The target is a PAS domain-containing protein from Agromyces.

Target sequence: MMRITDLEPFKNVPFYLWVKDATGTYLWGSERMDRFAGGSVQGRTDADFGPAAESPETAATLEANDRHVLDSGEPLYTHEQIEGAGDVSVCKWPGELDGEPVTFGISFAVPGD

Starting minibinder sequence: MKRKLNEYQIRFYRIILDPLDSWIRKLEEEIEYARRRKDKKEGERALRIYRALLKEAKEFKKWWKKVKKEYE

Modelled complex:
């Protein structure tokens, strides 16, 4: 069974790596995720930090994609537009952490212009 | 220094390589398109951005290969 402490070796990856529970609450984020959020993402939602806090449409899209992954049990590869920050290329996939269903994700900035 | 990854960490490592490889392929594709538009200043700006991102992604793969070796 994967535990949250198993994520330690991935803390300092050079991109956005994260995990959310079934309610959309962040359980863990890479150091780059925490820096983007201005502090630990743990216990927060997309609506609590970054450009998504200023855009209900952005937060709703991110949450809908997380819901889709959990409901379908299939990974999602897509671009998500983050108002004010540009697009990200994202892979989200379902799994379990500490015995609970979660959505994992990895995000990359999409080059603009 | 030596520290083994457990079976769940190894599986997680493998999962994140697929999106990273897809991202690298996408960046290589975008670089190729930007090179073909070399007459435009837009192409030159895009090349700088895409090449920097590609370098970062490739450096992460090298870093992770080193980390995995240390944990085996």
């Amino acid at each position: 069974m994967m535990r949250i402490t198993d994520l330690e070796p991935f803390k300092n990856v050079p991109f956005y790596l994260w995990v959310k529970d079934a309610t959309g609450t962040y359980l863990w984020g890479s150091e780059r995720m925490d820096r983007f959020a201005g502090g630990s993402v743990q216990g927060r939602t997309d609506a609590d930090f970054g450009p998504a806090a200023e855009s209900p449409e952005t937060a709703a899209t991110l949450e809908a994609n997380d819901r889709h992954v959990l409901d379908s049990g299939e990974p999602l590869y897509t671009h998500e537009q983050i108002e004010g920050a540009g697009d990200v290329s994202v892979c989200k996939w379902p799994g379990e952490l500490d015995g609970e269903p979660v959505t994992f994700g990895i995000s990359f900035a999409v080059p603009g212009d | 220094m030596k520290r083994k990854l457990n079976e769940y960490q190894i599986r997680f490592y493998r999962i994140i390589l697929d999106p990273l490889d897809s991202w690298i392929r996408k960046l290589e594709e975008e670089i190729e398109y930007a090179r073909r538009r070399k007459d435009k200043k837009e192409g030159e700006r895009a090349l700088r951005i895409y090449r920097a991102l590609l370098k970062e992604a490739k450096e992460f793969k090298k870093w992770w290969k080193k980390v995995k070796k240390e944990y085996e």

All structures and outcomes here were predicted by computation, not measured in an experiment.

## Step 1: Position 16

In the binder's first helix, mutating isoleucine 16 to valine improved the modelled interface. The starting design could not be placed reliably on the target, whereas the variant settled with Val16 against target Trp93. Valine is one carbon smaller and may have fitted better beside the bulky ring, although there were no earlier contacts to compare. The variant became the current lead.

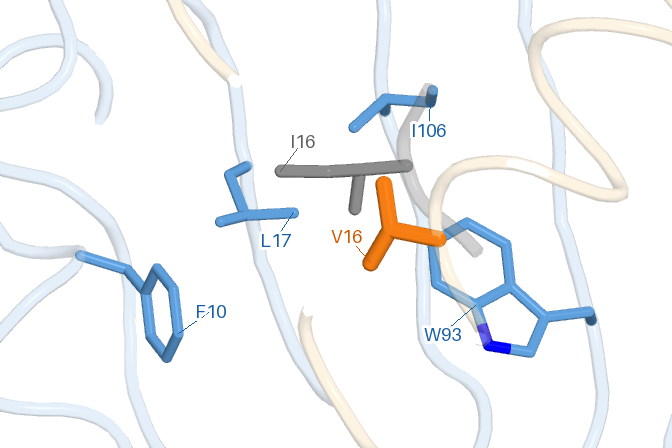
Isoleucine 16 (gray) to valine (orange), with target Phe10, Leu17, Trp93 and Ile106 in blue. Each close-up shows one of several predicted models, with close polar atoms joined by dashes; only those that persist from model to model count as bonds in the text.

## Step 2: Position 22

Changing serine 22 to lysine, in the same helix, left the ranking about level. Both side chains lay against target Tyr77, so the extra length found no new partner. Elsewhere, binder Arg3 lost its salt bridge to target Glu8. Serine was retained.

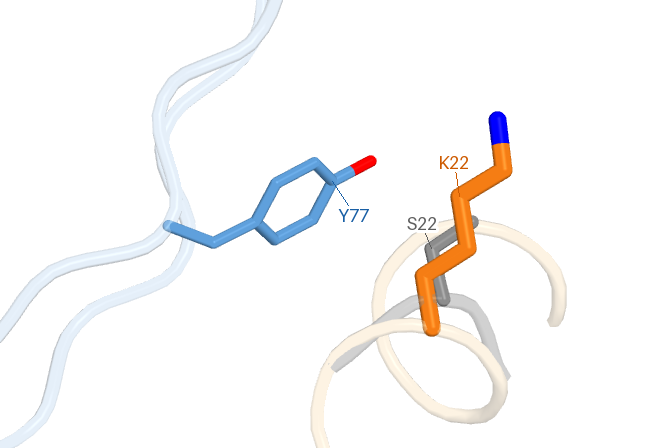
Serine 22 to lysine, beside target Tyr77.

## Step 3: Position 19

The first-helix mutation of proline 19 to isoleucine was expected to enhance affinity greatly. Proline had touched target Tyr77 and Trp93; isoleucine also reached Pro75 and Cys91, and binder Ile15 came to rest on target Trp93.

Proline lacks the backbone NH needed for helical hydrogen bonding, so isoleucine probably steadied the helix while covering more of this hydrophobic patch. That apparently outweighed the loss of contacts from binder Arg3, Trp23 and Glu30 to target Glu8, Thr78 and His79, respectively. The mutation was kept.

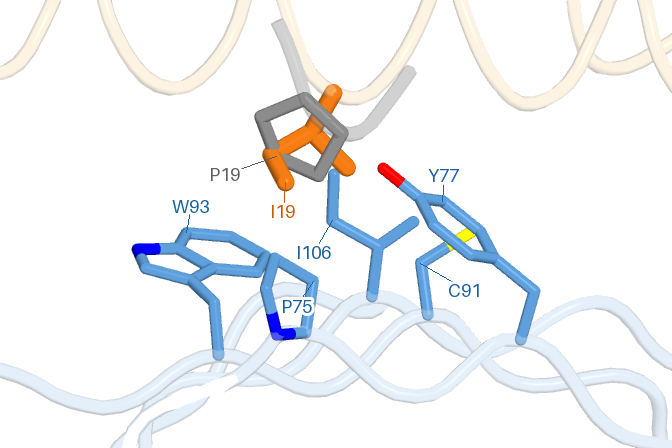
Proline 19 to isoleucine, among target Pro75, Tyr77, Cys91 and Trp93.

## Step 4: Position 71

Near the end of the second helix, tyrosine 71 to phenylalanine made little difference in silico. Either ring rested on target Pro9, suggesting that the hydroxyl contributed little. The current lead stood.

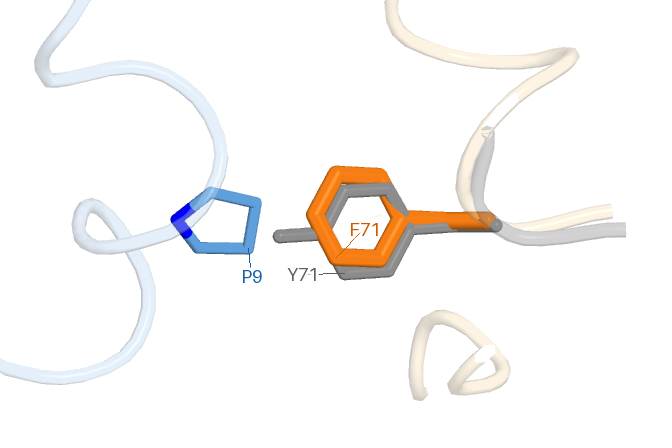
Tyrosine 71 to phenylalanine, beside target Pro9.

## Step 5: Positions 19 and 57

Isoleucine 19 to tryptophan in the first helix was paired with alanine 57 to methionine in the second, and the variant ranked lower. Trp19 kept target Pro75 and Trp93 but lost Tyr77 and Cys91, while Met57 met target Phe108 as alanine had. Binder Gln9, Leu20 and Ser22 also lost contacts. The large indole may have fitted poorly where isoleucine sat, but neither mutation was tested alone. Both were discarded.

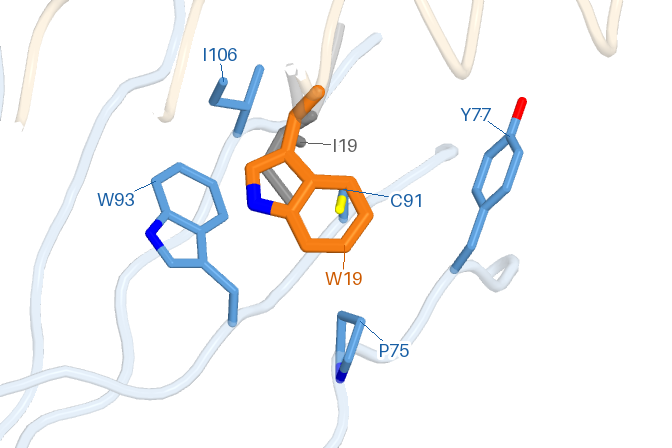
Isoleucine 19 to tryptophan, with target Pro75, Tyr77, Cys91 and Trp93.

## Step 6: Position 13

Predicted binding was essentially unchanged by tyrosine 13 to phenylalanine in the first helix. Tyrosine had touched target Phe10, whereas phenylalanine made no lasting contact, so that interaction appeared dispensable. The mutation was not adopted.

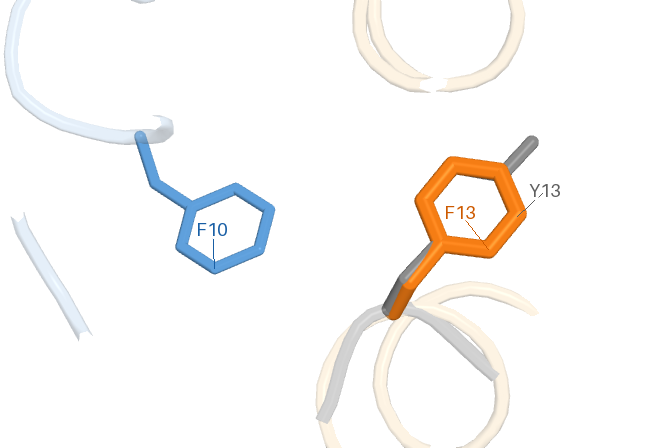
Tyrosine 13 to phenylalanine, near target Phe10.

## Step 7: Position 23

With tryptophan 23 mutated to lysine in the first helix, the design outperformed the current lead in silico. Tryptophan had lain across target Tyr77, His79, Ser89, Cys91 and Phe108. Lysine preserved the packing with Tyr77, Cys91 and Phe108 and formed hydrogen bonds to target Ser89 and the Val90 backbone. Binder Glu30 also regained its hydrogen bond to target His79.

Lysine's hydrocarbon stem and terminal amine plausibly suited a site where nonpolar surface adjoins hydrogen bond acceptors. Lys23 was carried forward.

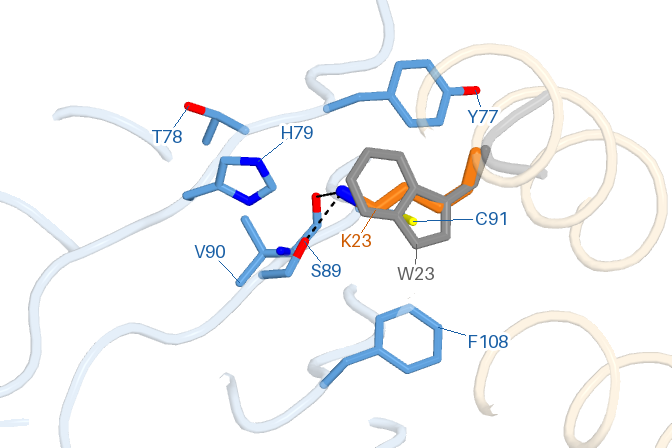
Tryptophan 23 to lysine, with target Tyr77, Ser89, Val90, Cys91 and Phe108.

## Step 8: Position 63

In the second helix, tryptophan 63 to aspartate had no clear effect on rank. The indole had covered target Val13, Pro14 and Phe15, while aspartate touched only Pro14. Binder Trp64 picked up target Phe15, perhaps compensating. Trp63 stayed.

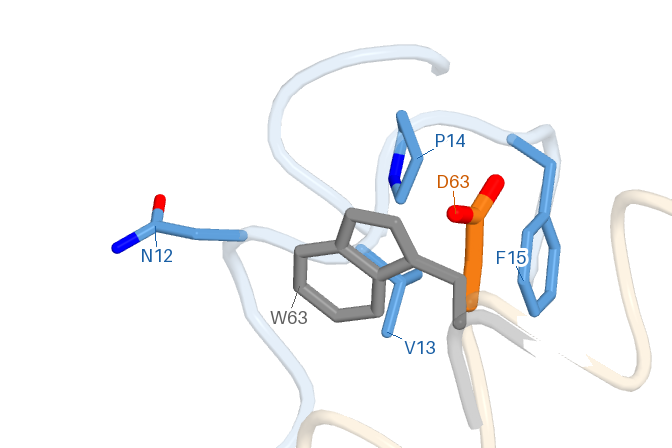
Tryptophan 63 to aspartate, beside target Val13, Pro14 and Phe15.

## Step 9: Position 56

Mutating glutamate 56 to glutamine in the second helix left expected affinity about the same. Both residues leaned on target Phe108, and glutamine, whose amide can donate hydrogen bonds, added one to the target's Ala109 backbone. Binder Trp64 replaced Trp63 against target Phe15, and binder Phe12 left target Leu17. The mutation was set aside.

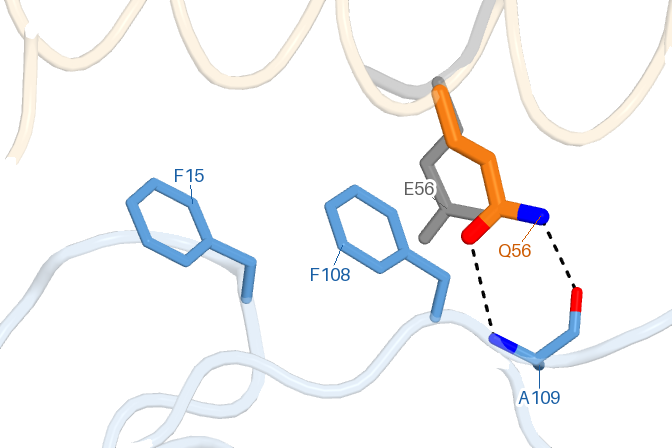
Glutamate 56 to glutamine, with target Phe15, Phe108 and Ala109.

## Step 10: Position 30

The variant carrying glutamate 30 to serine, in the first helix, performed much like the current lead. The shorter side chain gave up the hydrogen bond to target His79, and binder Tyr50 also parted from that histidine. These contacts seemed to matter little, and the current lead was unchanged.

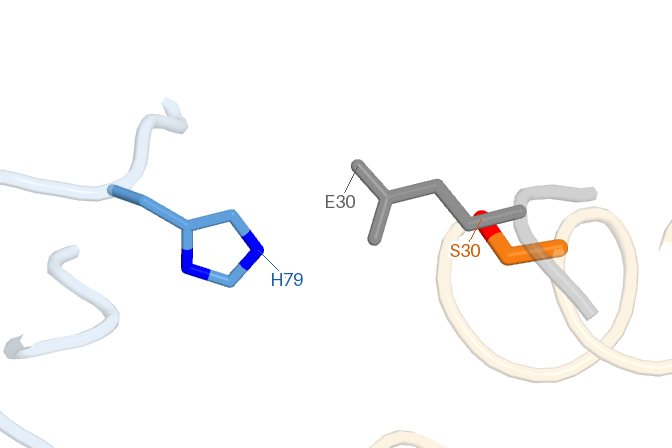
Glutamate 30 to serine, near target His79.

## Step 11: Positions 30 and 71

Together, glutamate 30 to arginine and tyrosine 71 to arginine were predicted to improve binding. Arg30 lost the bond to target His79 and found no stable partner, while Arg71 lay on target Pro9 as tyrosine had. Elsewhere, binder Arg48 gained a hydrogen bond to the target's Gly112 backbone, and binder Leu53 reached target Pro111. Packing with target Leu17, His79 and Val110 was reduced.

The mutated residues' own contacts did not explain the gain, and neither could be credited alone. Both entered the current lead.

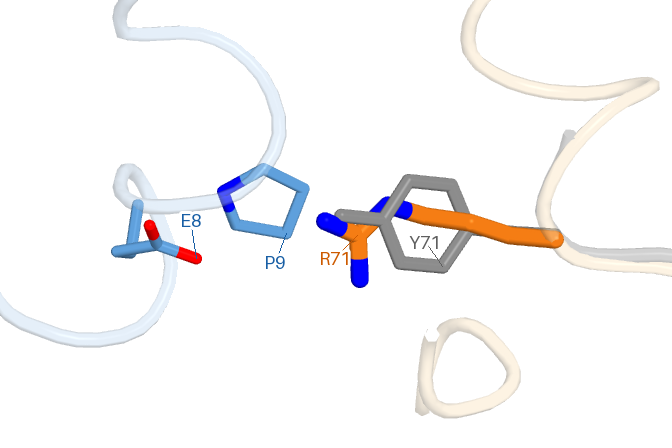
Tyrosine 71 to arginine, with target Glu8 and Pro9.

## Step 12: Position 56

Glutamate 56 to glutamine was tried in this new background and ranked about equally. It again kept target Phe108 and bonded to the Ala109 backbone, while binder Leu53 slipped off target Pro111. An added hydrogen bond can bring little when it merely replaces one to water. Glutamate remained.

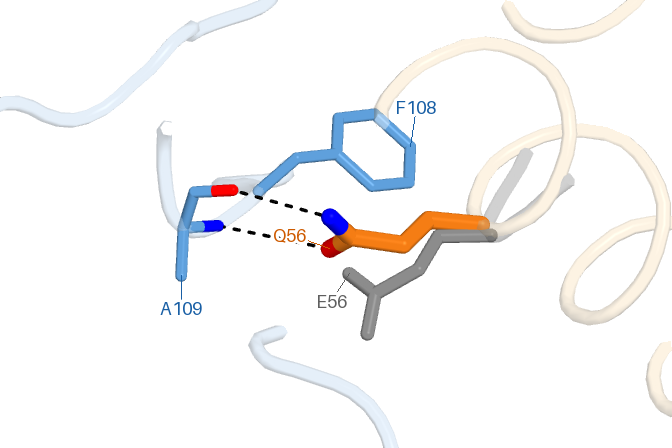
Glutamate 56 to glutamine, beside target Phe108 and Ala109.

## Step 13: Position 64

On mutation of tryptophan 64 to threonine in the second helix, the modelled interface deteriorated sharply. Tryptophan had spanned target Phe10, Val13 and Leu17; threonine held none of them, probably being too small to cover this hydrophobic cluster. Binder Arg45 and Arg48 also lost links to target Asp113 and Gly112, and binder Lys23 left target Phe108. New contacts from binder Phe12, Tyr13 and Lys23 did not compensate, and Trp64 was retained.

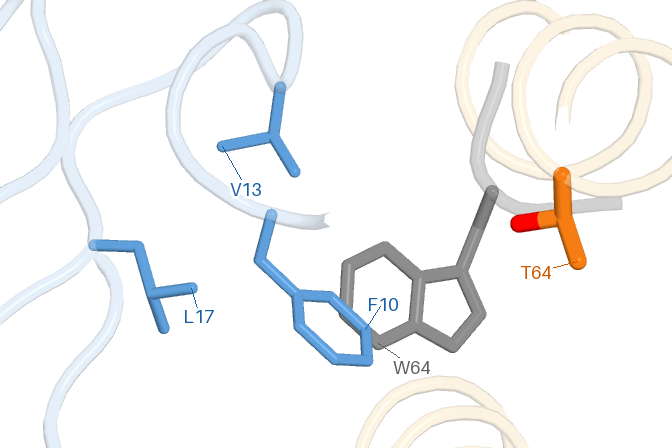
Tryptophan 64 to threonine, with target Phe10, Val13 and Leu17.

## Step 14: Position 10

Isoleucine 10 to leucine, in the first helix, was neutral in silico. Neither isomer engaged the target consistently, as befits a conservative exchange outside the interface. It was not kept.

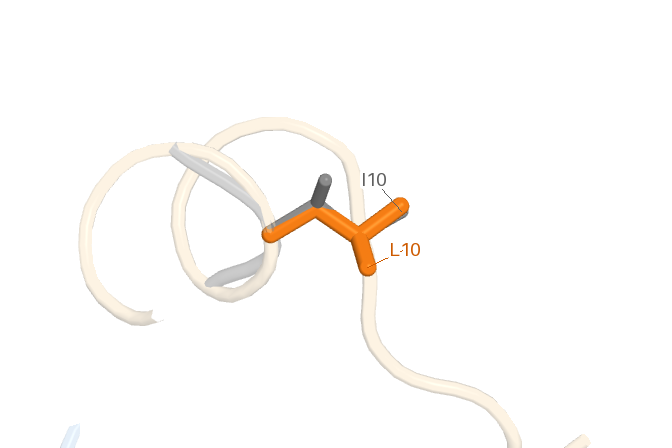
Isoleucine 10 to leucine, with no target residue near enough to show.

## Step 15: Position 26

Changing lysine 26 to isoleucine in the first helix left predicted binding much as before. Both touched target Tyr77, suggesting that lysine's stem already supplied enough nonpolar surface. Lys26 stayed.

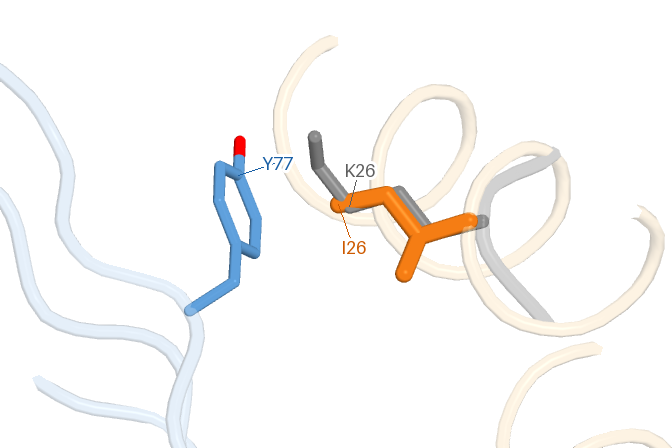
Lysine 26 to isoleucine, beside target Tyr77.

## Step 16: Position 5

In the loop before the first helix, leucine 5 to tyrosine was expected to reduce affinity. Tyrosine kept leucine's contact with target Pro9 and added Phe10, and binder Phe12 and Trp63 gained packing too. However, binder Gln9 left target Pro9, and binder Arg45 lost its salt bridge to target Asp113. The larger ring may have shifted the binder at the expense of more useful interactions. Leucine was retained.

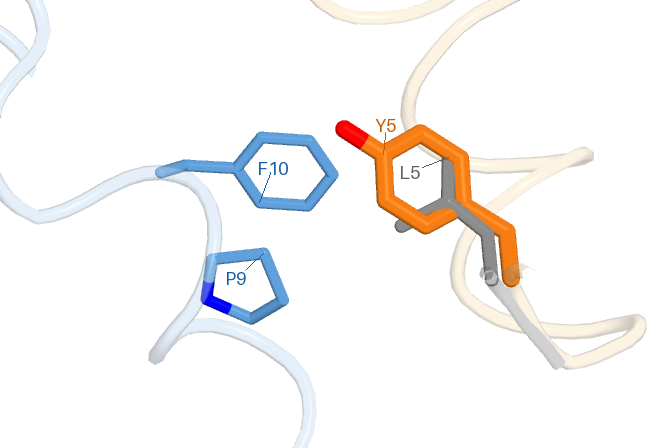
Leucine 5 to tyrosine, with target Pro9 and Phe10.

## Step 17: Positions 8 and 9

A variant combining tyrosine 8 to tryptophan and glutamine 9 to tyrosine, early in the first helix, underperformed by a wide margin in silico. Tyr8 had rested on target Met1 and Met2, and Gln9 on target Asp6, Pro9 and Phe10, with hydrogen bonds to the Met1 and Asp6 backbones, respectively. The variant had no reliably predicted binding arrangement. Larger rings may have disrupted this close fit, though the mutations' effects could not be separated. Neither was kept.

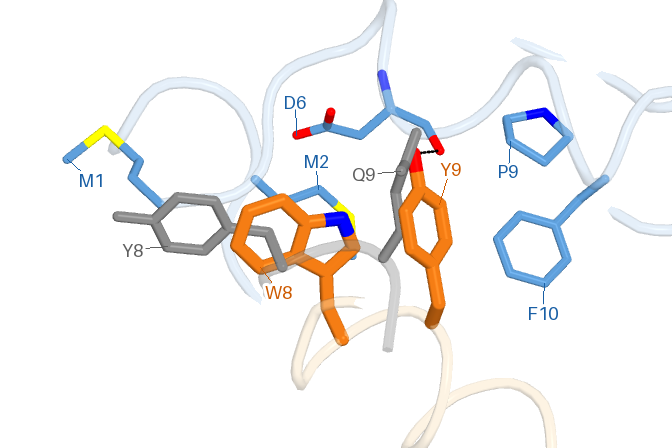
Tyrosine 8 to tryptophan and glutamine 9 to tyrosine, with target Met1, Met2, Asp6, Pro9 and Phe10.

## Step 18: Positions 26 and 56

Combining lysine 26 to isoleucine with glutamate 56 to glutamine scarcely moved the ranking. Contacts with target Tyr77 and Phe108 persisted, and Gln56 again bonded to the target's Ala109 backbone. Neutral separately and together, both mutations were left out.

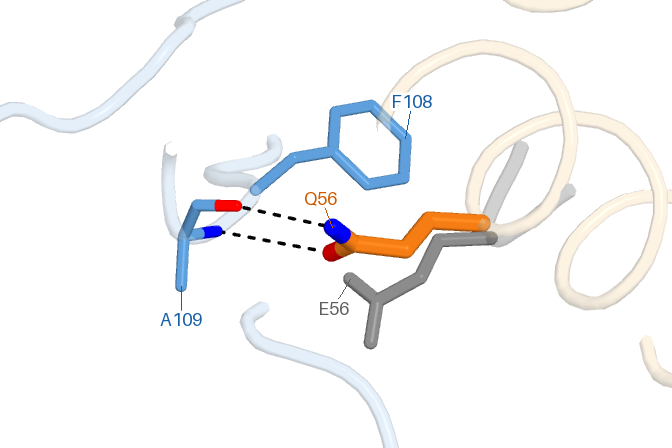
Glutamate 56 to glutamine, near target Phe108 and Ala109.

## Step 19: Position 22

With serine 22 mutated to threonine, the modelled interface held steady. Threonine touched target Tyr77 as serine had, and its extra methyl group found no new partner. Serine remained.

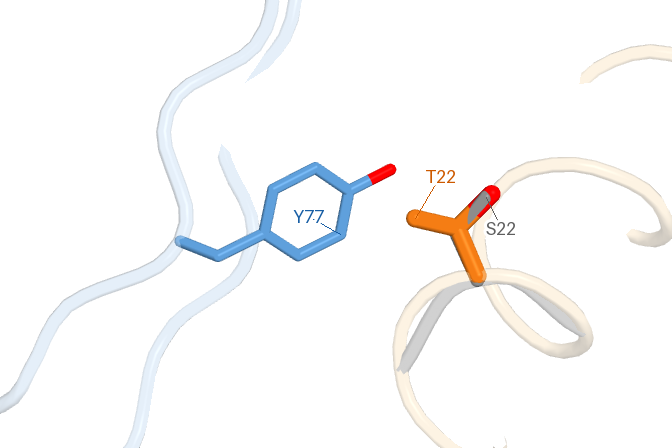
Serine 22 to threonine, beside target Tyr77.

## The resulting design

The best design emerged from step 11 and ranked far higher than the start, with a confidently predicted interface. It carried Val16, Ile19, Lys23, Arg30 and Arg71.

Final sequence: MKRKLNEYQIRFYRIVLDILDSKIRKLEERIEYARRRKDKKEGERALRIYRALLKEAKEFKKWWKKVKKERE

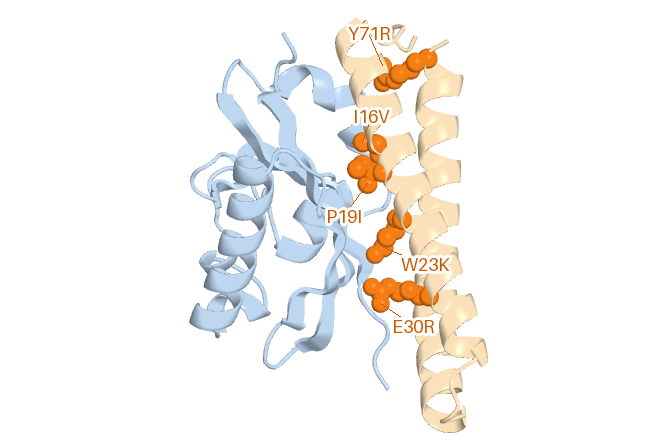
The final complex, with the target pale blue, the binder pale orange and the mutated side chains as orange spheres.

## What the target wants from a binder

Against the target's strands, the predictions favored moderately sized aliphatic side chains: binder Val16 on target Trp93, and binder Ile19 across target Pro75, Tyr77, Cys91 and Trp93. At position 23 they preferred lysine, which both packed and bonded to target Ser89, over tryptophan. The target's Phe10, Val13 and Leu17 appeared to need a large hydrophobic partner, supplied by binder Trp64. The favored model also had binder Tyr8 and Gln9 bonded to the target's N-terminal backbone, and binder Arg45 and Arg48 paired with target Asp113.

The predictions argued against proline at binder position 19, threonine at 64 and added bulk at 5. Paired mutations also cautioned, less conclusively, against larger rings at 8, 9 and 19. The substitutions tried at 10, 13, 22, 26, 56 and 63 were tolerated without benefit, so an extra contact alone was no assurance of better predicted binding.